The chemical problem at this site is how to cover a largely helical surface where leucines, isoleucines and aromatic rings lie among arginines, acids and serines. A binder has to bury the greasy parts without stranding the polar ones. The target was the C-terminal domain of an MftR protein from Microbacteriaceae. All complexes here were modeled, so every structure and binding outcome is a prediction rather than a measurement.

Target sequence: MSSVPAEADGAAAVRAGLLSASRGIQDWRESIARRRLIVRSEPALHERELLQSHHLAHAIKDSLDQRGATPRWSRTLAALAVTCFDLAMDQWLEGPADHPLEEYVTSVWADMRACIGE

Starting binder, 73 residues: SSKEKFKEDLKEMLKELIKSKTDDEFSDYFIIYIIGFFLDLKEDEEEYKKILELARSGKYKEALKEILKIVEN

Predicted complex (target, then binder):
Amino acid sequence: MSSVPAEADGAAAVRAGLLSASRGIQDWRESIARRRLIVRSEPALHERELLQSHHLAHAIKDSLDQRGATPRWSRTLAALAVTCFDLAMDQWLEGPADHPLEEYVTSVWADMRACIGE
Amino acid sequence: SSKEKFKEDLKEMLKELIKSKTDDEFSDYFIIYIIGFFLDLKEDEEEYKKILELARSGKYKEALKEILKIVEN
């Protein structure tokens, strides 16, 4: 089953944005790792992280809607993109320092496609 | 201190990101999300929403400069 062209183009744009953000924060790995540990260990900060991830997903969904994707598809891709970033971040921060975040994003994106049979 | 180190790192990261020529809508959203890890805002819902609204209206560098002003004060 093929996607609507707007949906295929939207997915590519989201993936490109993930990769671009990954390159933009690569130099800050140590600082991000220390802060993420603190955020995840303090309930009030963790609650704020969850709210911010909701706002992130909502912003992505709105932009996909404006590009012509259907609302259900936009909601689904936005959730997957946030999850992809979060999982890639976990692997990056737990893995070897010389393996860039961009490569983890590439791998997790591919894994998600494989998991759902596409 | 740990608090002062995070503020210094955030300031340096913001200055580098402001110099970036990247003007990609989705990249902007993910970077603002990462910056949110470092924010210790008293009124974080209102300030964060204001910052996100700037990014949503295409004013990404203005959003980063607003964050930098908050961190410096």

Replaced residues always belong to the binder, and the residues they touch belong to the target. Each round was built on, and compared with, the best design so far.

Round 1 tried Asp9Ser and Arg56His. Asp9, in the first helix, hydrogen-bonded to Ser31 and paired with Arg34, while Arg56, in the third, paired with Asp62. The calculation strongly disfavored the variant and could not place it reliably. Removing two salt bridges at once may have been the cause.

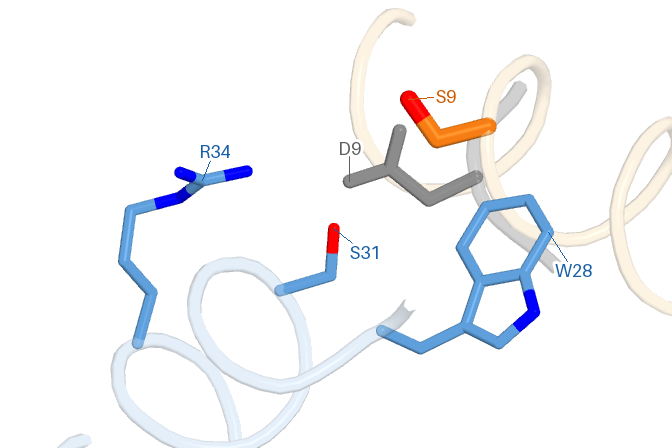
Asp9Ser overlaid on the earlier pose near Trp28, Ser31 and Arg34, with the old side chain gray, the new orange and target residues blue. These views use one predicted model apiece and draw its polar contacts as dashes; the text goes by what most predictions agree on, which may be fewer bonds.

Round 2 combined Phe26Gln and Tyr48Gln. Phe26, in the second helix, nestled among Ala13, Val14, Ile60, Ser63, Leu64 and Arg67, and Tyr48, in the third, lay against Gln52 and His55. This underperformed badly in silico, with no trustworthy binding mode. Polar amides were probably poor substitutes for the rings, particularly in the greasy pocket around position 26.

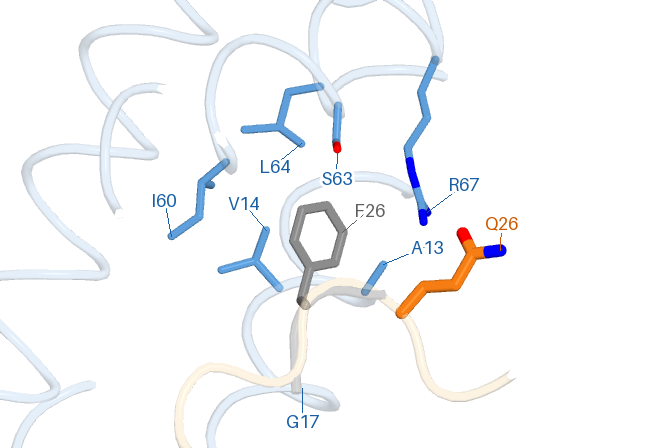
Phe26Gln overlaid on the earlier pose near Val14, Ile60 and Leu64.

Round 3 brought Glu12Arg, Phe37Gln and Leu54Lys. Glu12 rested on Trp28, Phe37 touched Glu49 and bonded to Arg35 through its backbone, and Leu54 had no lasting contact. The set was predicted to be beneficial and was carried forward. Those contacts persisted, while the binder's Tyr29 reached Ile60 and its Glu45 bonded to His55. Arginine often suits a tryptophan face, and glutamine a charged neighborhood, but no single replacement could be credited.

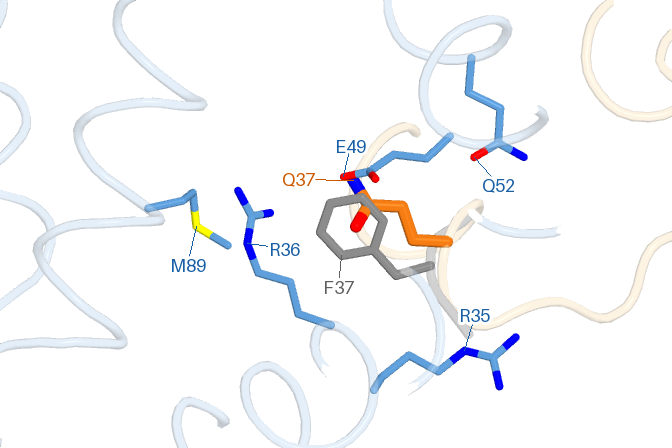
Phe37Gln beside Arg35, Glu49 and Gln52.

Round 4 made Phe6Gln and Glu25Trp. Phe6, in the first helix, leaned on Arg35, and Glu25, at the start of the second, bonded to Ser63 and paired with Arg67. The predicted effect was severely deleterious, leaving the pose uncertain. Losing the ring at 6 or crowding a polar spot with tryptophan could each have contributed.

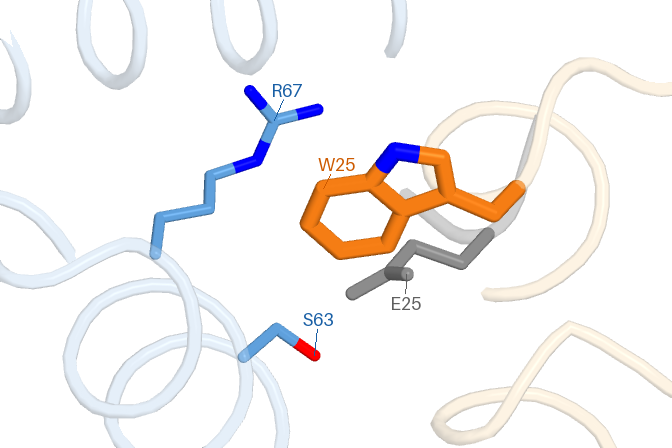
Glu25Trp beside Ser63 and Arg67.

In round 5, Phe26Asp replaced the pocket ring and Arg56Ser replaced the arginine touching Ala59 and Asp62. The pair was heavily disfavored by the calculation. The binder shifted, Asp26 found no stable partner, Ser56 only grazed Ala59, and the binder's Ser27 lost its bond to Ser20. The cost of burying a carboxylate plausibly kept the pocket from being filled.

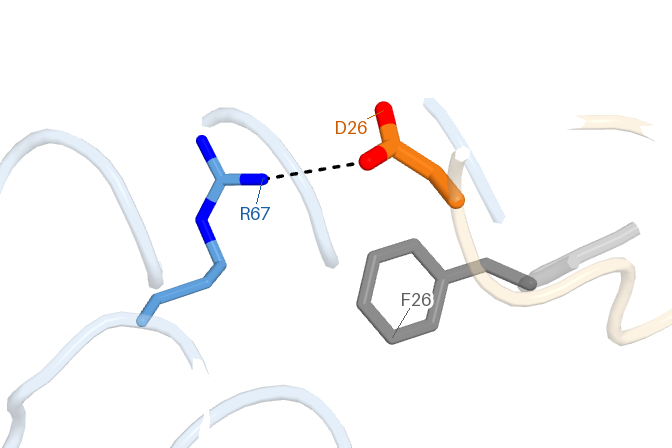
Phe26Asp near Arg67, with the old binder overlaid on the new pose.

Round 6 tested Asp9Asn, Leu17Ala and Phe26Met. Asp9 engaged Trp28, Ser31 and Arg34, Leu17 brushed Gly24, and Phe26 filled its pocket. The variant fell far short in silico, and no dependable complex emerged. Methionine is hydrophobic, so the pocket may also want a ring's shape, though the lost charge or shortened leucine could equally have been responsible.

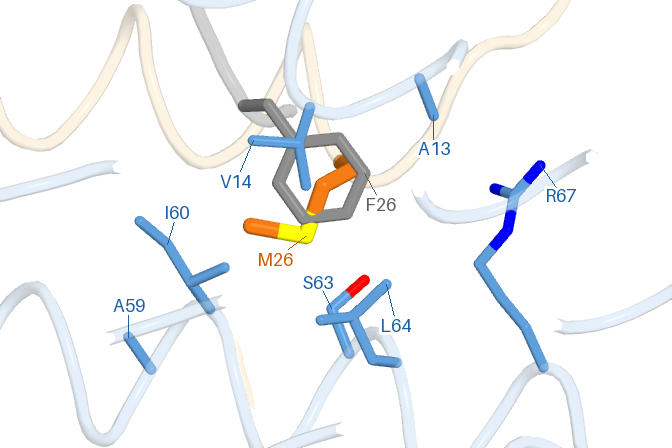
Phe26Met among Val14, Ile60, Leu64 and Arg67.

Round 7 placed Glu45Arg and Lys49Arg in the third helix, where Glu45 touched Leu51 and bonded to His55, and Lys49 lay on that same histidine. The calculation disfavored them. Arg45 kept Leu51 but lost the hydrogen bond, and Arg49 hardly reached His55. The histidine may prefer an acceptor nearby to two guanidinium groups.

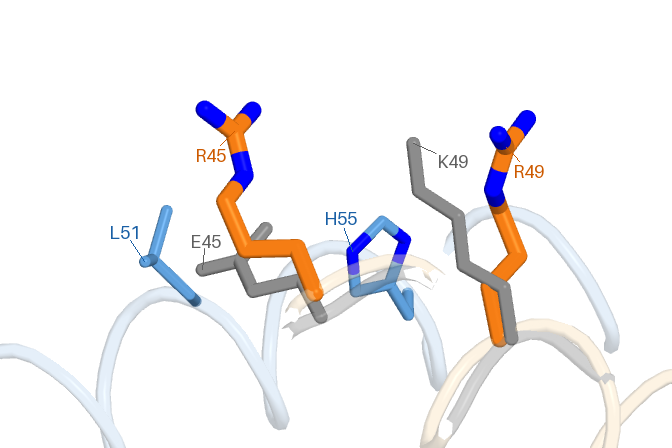
Glu45Arg and Lys49Arg beside Leu51 and His55.

Round 8 moved a hydroxyl along the second helix with Tyr29Phe and Phe30Tyr. Tyr29 covered Ala59 and Ile60 and bonded to Ser63, while Phe30 sat among Leu18, Leu56, Ile60, Ala81 and Phe85. The swap underperformed in silico. Phe29 kept the packing without the bond, and Tyr30 traded Ala81 for Gly17 and Ala21. That suggested a hydroxyl fitted poorly in the nonpolar pocket at 30.

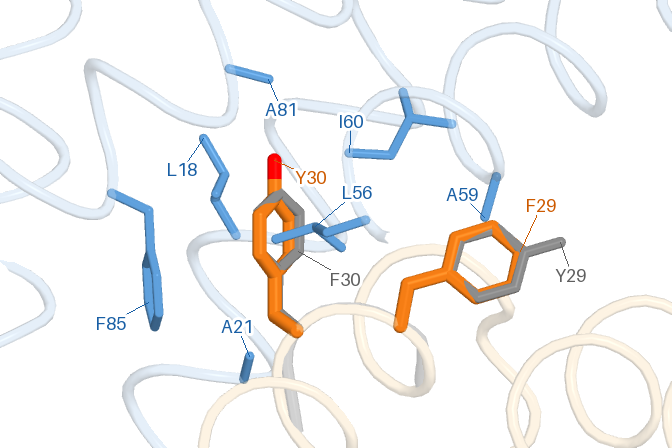
Phe30Tyr and Tyr29Phe among Leu18, Ala59, Ile60 and Phe85.

Round 9 paired Leu41Tyr with Tyr48Ser. Leu41, in the loop after the second helix, made a backbone bond to Arg48, and the binder's Tyr48 covered Gln52 and His55. The outcome was predicted to be deleterious. Tyr41 only skimmed Arg48, Ser56's neighboring helix positions aside, the new serine scarcely met Gln52, and the binder's Glu45 lost Leu51 and His55. The loop and third helix seemed to have lost support together.

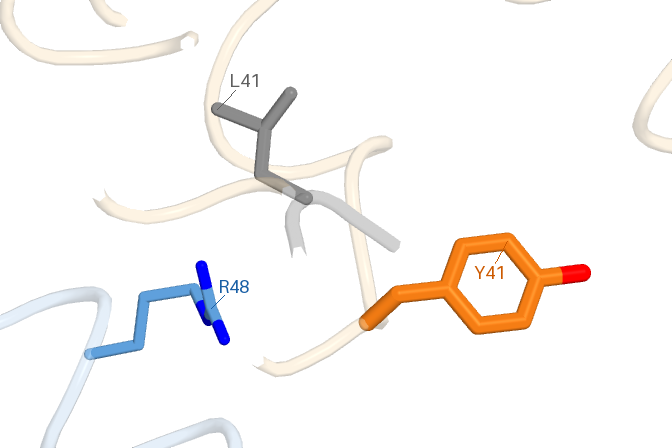
Leu41Tyr near Arg48, with the old binder overlaid on the new pose.

Round 10 introduced Met13Asp, where the first helix met Trp28, and Tyr48Thr, at the ring on Gln52 and His55. This was strongly disfavored by the calculation. Asp13 bonded to Trp28 and Ser31, but the binder's Asp9 lost its own Ser31 bond, and Thr48 made no lasting contact. The new polar bonds apparently could not repay the lost nonpolar surface.

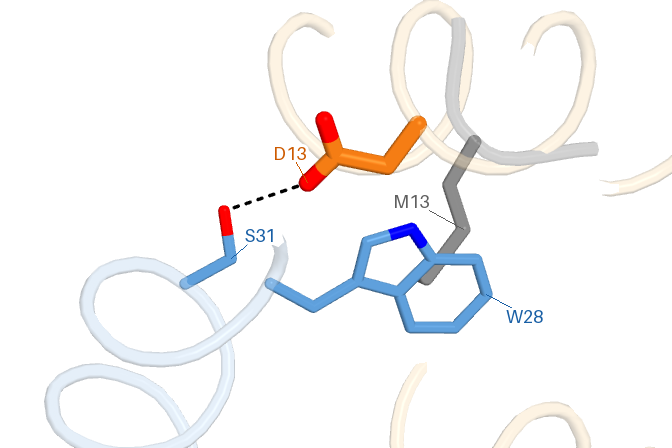
Met13Asp beside Trp28 and Ser31.

Round 11 revisited Tyr29Phe, at the ring touching Ala59, Ile60 and Ser63, together with Glu43Val, at a loop position with no steady partner. It outperformed the best design so far by a wide margin in silico, and both replacements were kept. Phe29 stayed on Ala59 and Ile60, and Val43 just brushed Arg48. The backbones of the binder's Gly36 and Asp40 gained bonds to Arg48, although its Asp40 and Arg56 lost their salt bridges. A better-seated loop may explain the gain. The contrast with round 8 cast suspicion on Tyr30, without showing that Phe29 helped on its own.

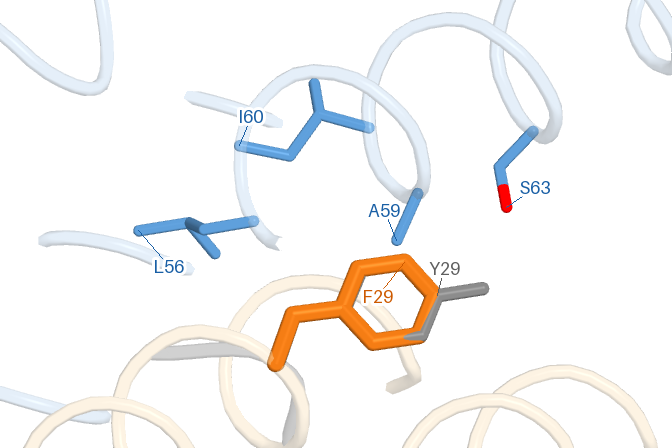
Tyr29Phe beside Ala59, Ile60 and Ser63.

Round 12 tried Ser2Asp and Asp24Asn. Ser2 had no regular partner, and Asp24, just before the second helix, lightly touched Ala13, Gly17 and Ser20. The calculation favored the pair, which was carried forward. Asp2 grazed Ile38, Asn24 bonded to the backbone of Ala13, and the binder's Asp23 settled on Ser20. Unlike aspartate, asparagine can donate a side-chain hydrogen bond to a carbonyl, a plausible but unisolated advantage.

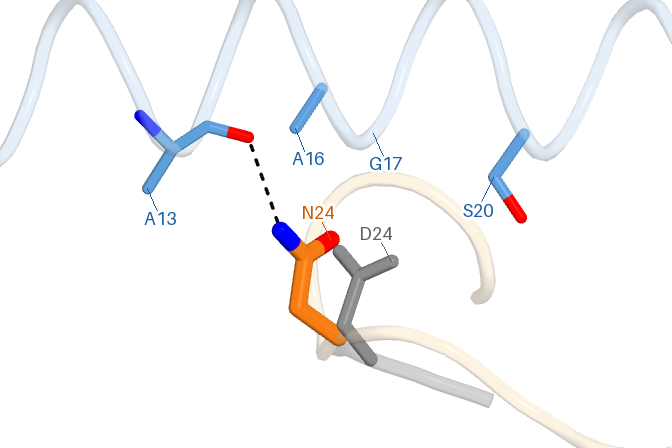
Asp24Asn beside Ala13, Gly17 and Ser20.

Round 13 made Glu25Gly and Leu39Ala. Glu25 touched Ser63 and paired with Arg67, and the backbone of loop residue Leu39 bonded to Arg48. A large deleterious effect was predicted. Gly25 lost its contacts, Ala39 only skimmed Arg35 and Arg48, and the binder's Asn24 and Ser27 lost their bonds to Ala13 and Ser20. Glycine may have loosened the helix start, while leucine's side chain may have been positioning the loop.

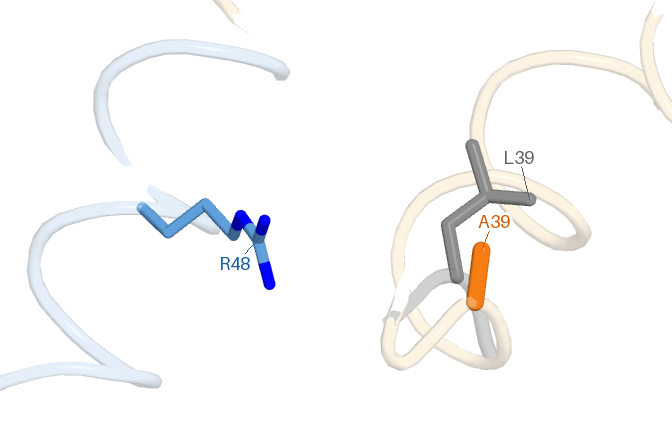
Leu39Ala beside Arg48.

Round 14 combined Tyr33Lys and Lys49Leu. Tyr33, in the second helix, lay across Gln52, Ser53, Leu56 and Phe85, and Lys49 rested on His55. The result was predicted to be about neutral, and neither was adopted. Lys33 kept all but Phe85, and Leu49 still covered His55. Aliphatic carbon seemed able to supply much of the packing at both positions.

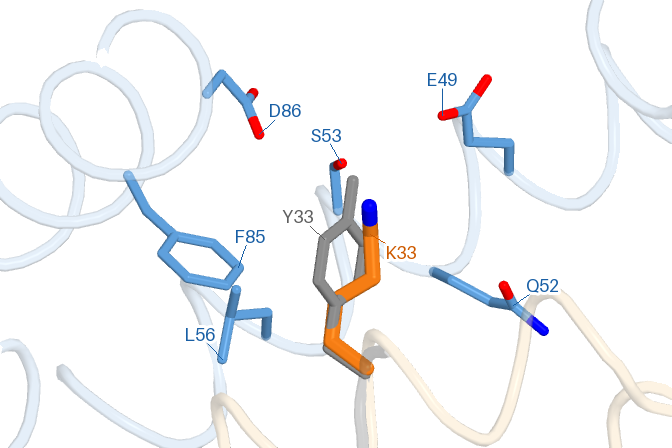
Tyr33Lys among Gln52, Ser53, Leu56 and Phe85.

Round 15 tested Met13Tyr, Phe29Tyr and Phe30Met. Met13 touched Trp28, Phe29 covered Ala59, Ile60 and Ser63, and Phe30 occupied the pocket lined by Leu18 and Phe85. The trio underperformed greatly in silico. Tyr13 bonded to the Gly24 backbone and Tyr29 to Ser63, but Met30 lacked the Ile60 and Ala81 contacts, and the binder's Phe6 left Arg34 and Arg35. Poorer pocket filling and a displaced first helix probably outweighed the added bonds.

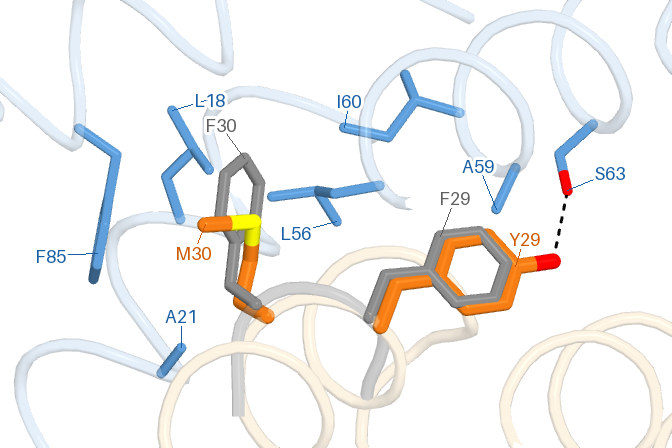
Phe30Met and Phe29Tyr among Leu18, Ile60, Ser63 and Phe85.

Round 16 brought Glu25Gln, at the residue touching Ser63 and Arg67, and Ile31Val, at the one resting on Ala21. The calculation was essentially indifferent, so the best design so far stood. Gln25 bonded to Ser63 without a salt bridge, and Val31 still reached Ala21. Alongside the tryptophan and glycine variants, this suggested that position 25 needed a medium-sized polar side chain more than a charge.

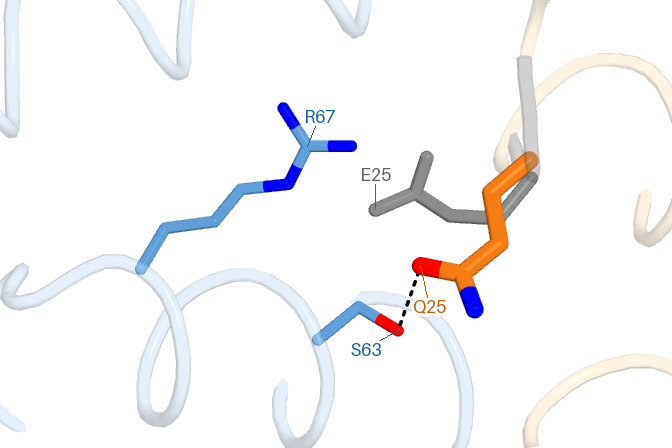
Glu25Gln beside Ser63 and Arg67.

The overall best was the round 12 design, carrying Ser2Asp, Glu12Arg, Asp24Asn, Tyr29Phe, Phe37Gln, Glu43Val and Leu54Lys. It far outperformed the start in silico, with a confidently modeled interface.

Final binder: SDKEKFKEDLKRMLKELIKSKTDNEFSDFFIIYIIGQFLDLKVDEEEYKKILEKARSGKYKEALKEILKIVEN

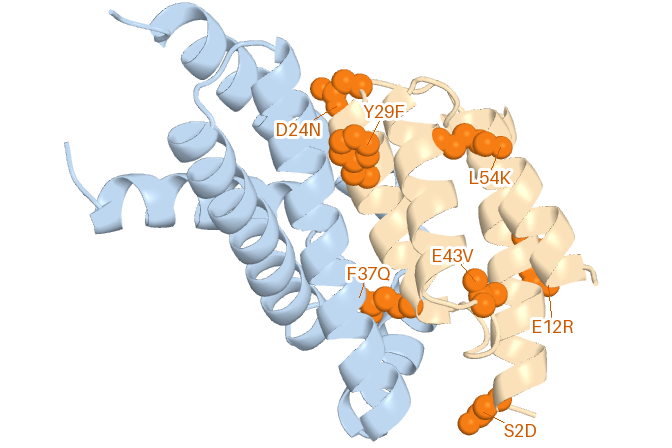
The final complex, with the target pale blue, the binder pale orange and side chains differing from the start as orange spheres.

For this target, the predictions favored a hydrophobic second helix: Phe26 against Val14, Ile60 and Leu64, Phe30 against Leu18 and Phe85, and Phe29 over Ala59. The binder's Ile34, never varied, extended that face to Ile25, Ile32 and Met89. Around it, the favored designs had Asn24 bonding to Ala13, a polar residue at 25 near Ser63, and a loop offering backbone bonds to Arg48. They also kept the binder's Asp9 by Ser31, its Met13 on Trp28, and its Glu45 and Tyr48 by His55. Binder positions 31 and 33 appeared more tolerant.

Since replacements always came in groups, the warnings are inferences. The predictions argued against polar or flexible substitutes at binder positions 26 and 30, glycine or tryptophan at 25, shrinking Leu39 or Tyr48, and trading nonpolar packing for extra hydrogen bonds.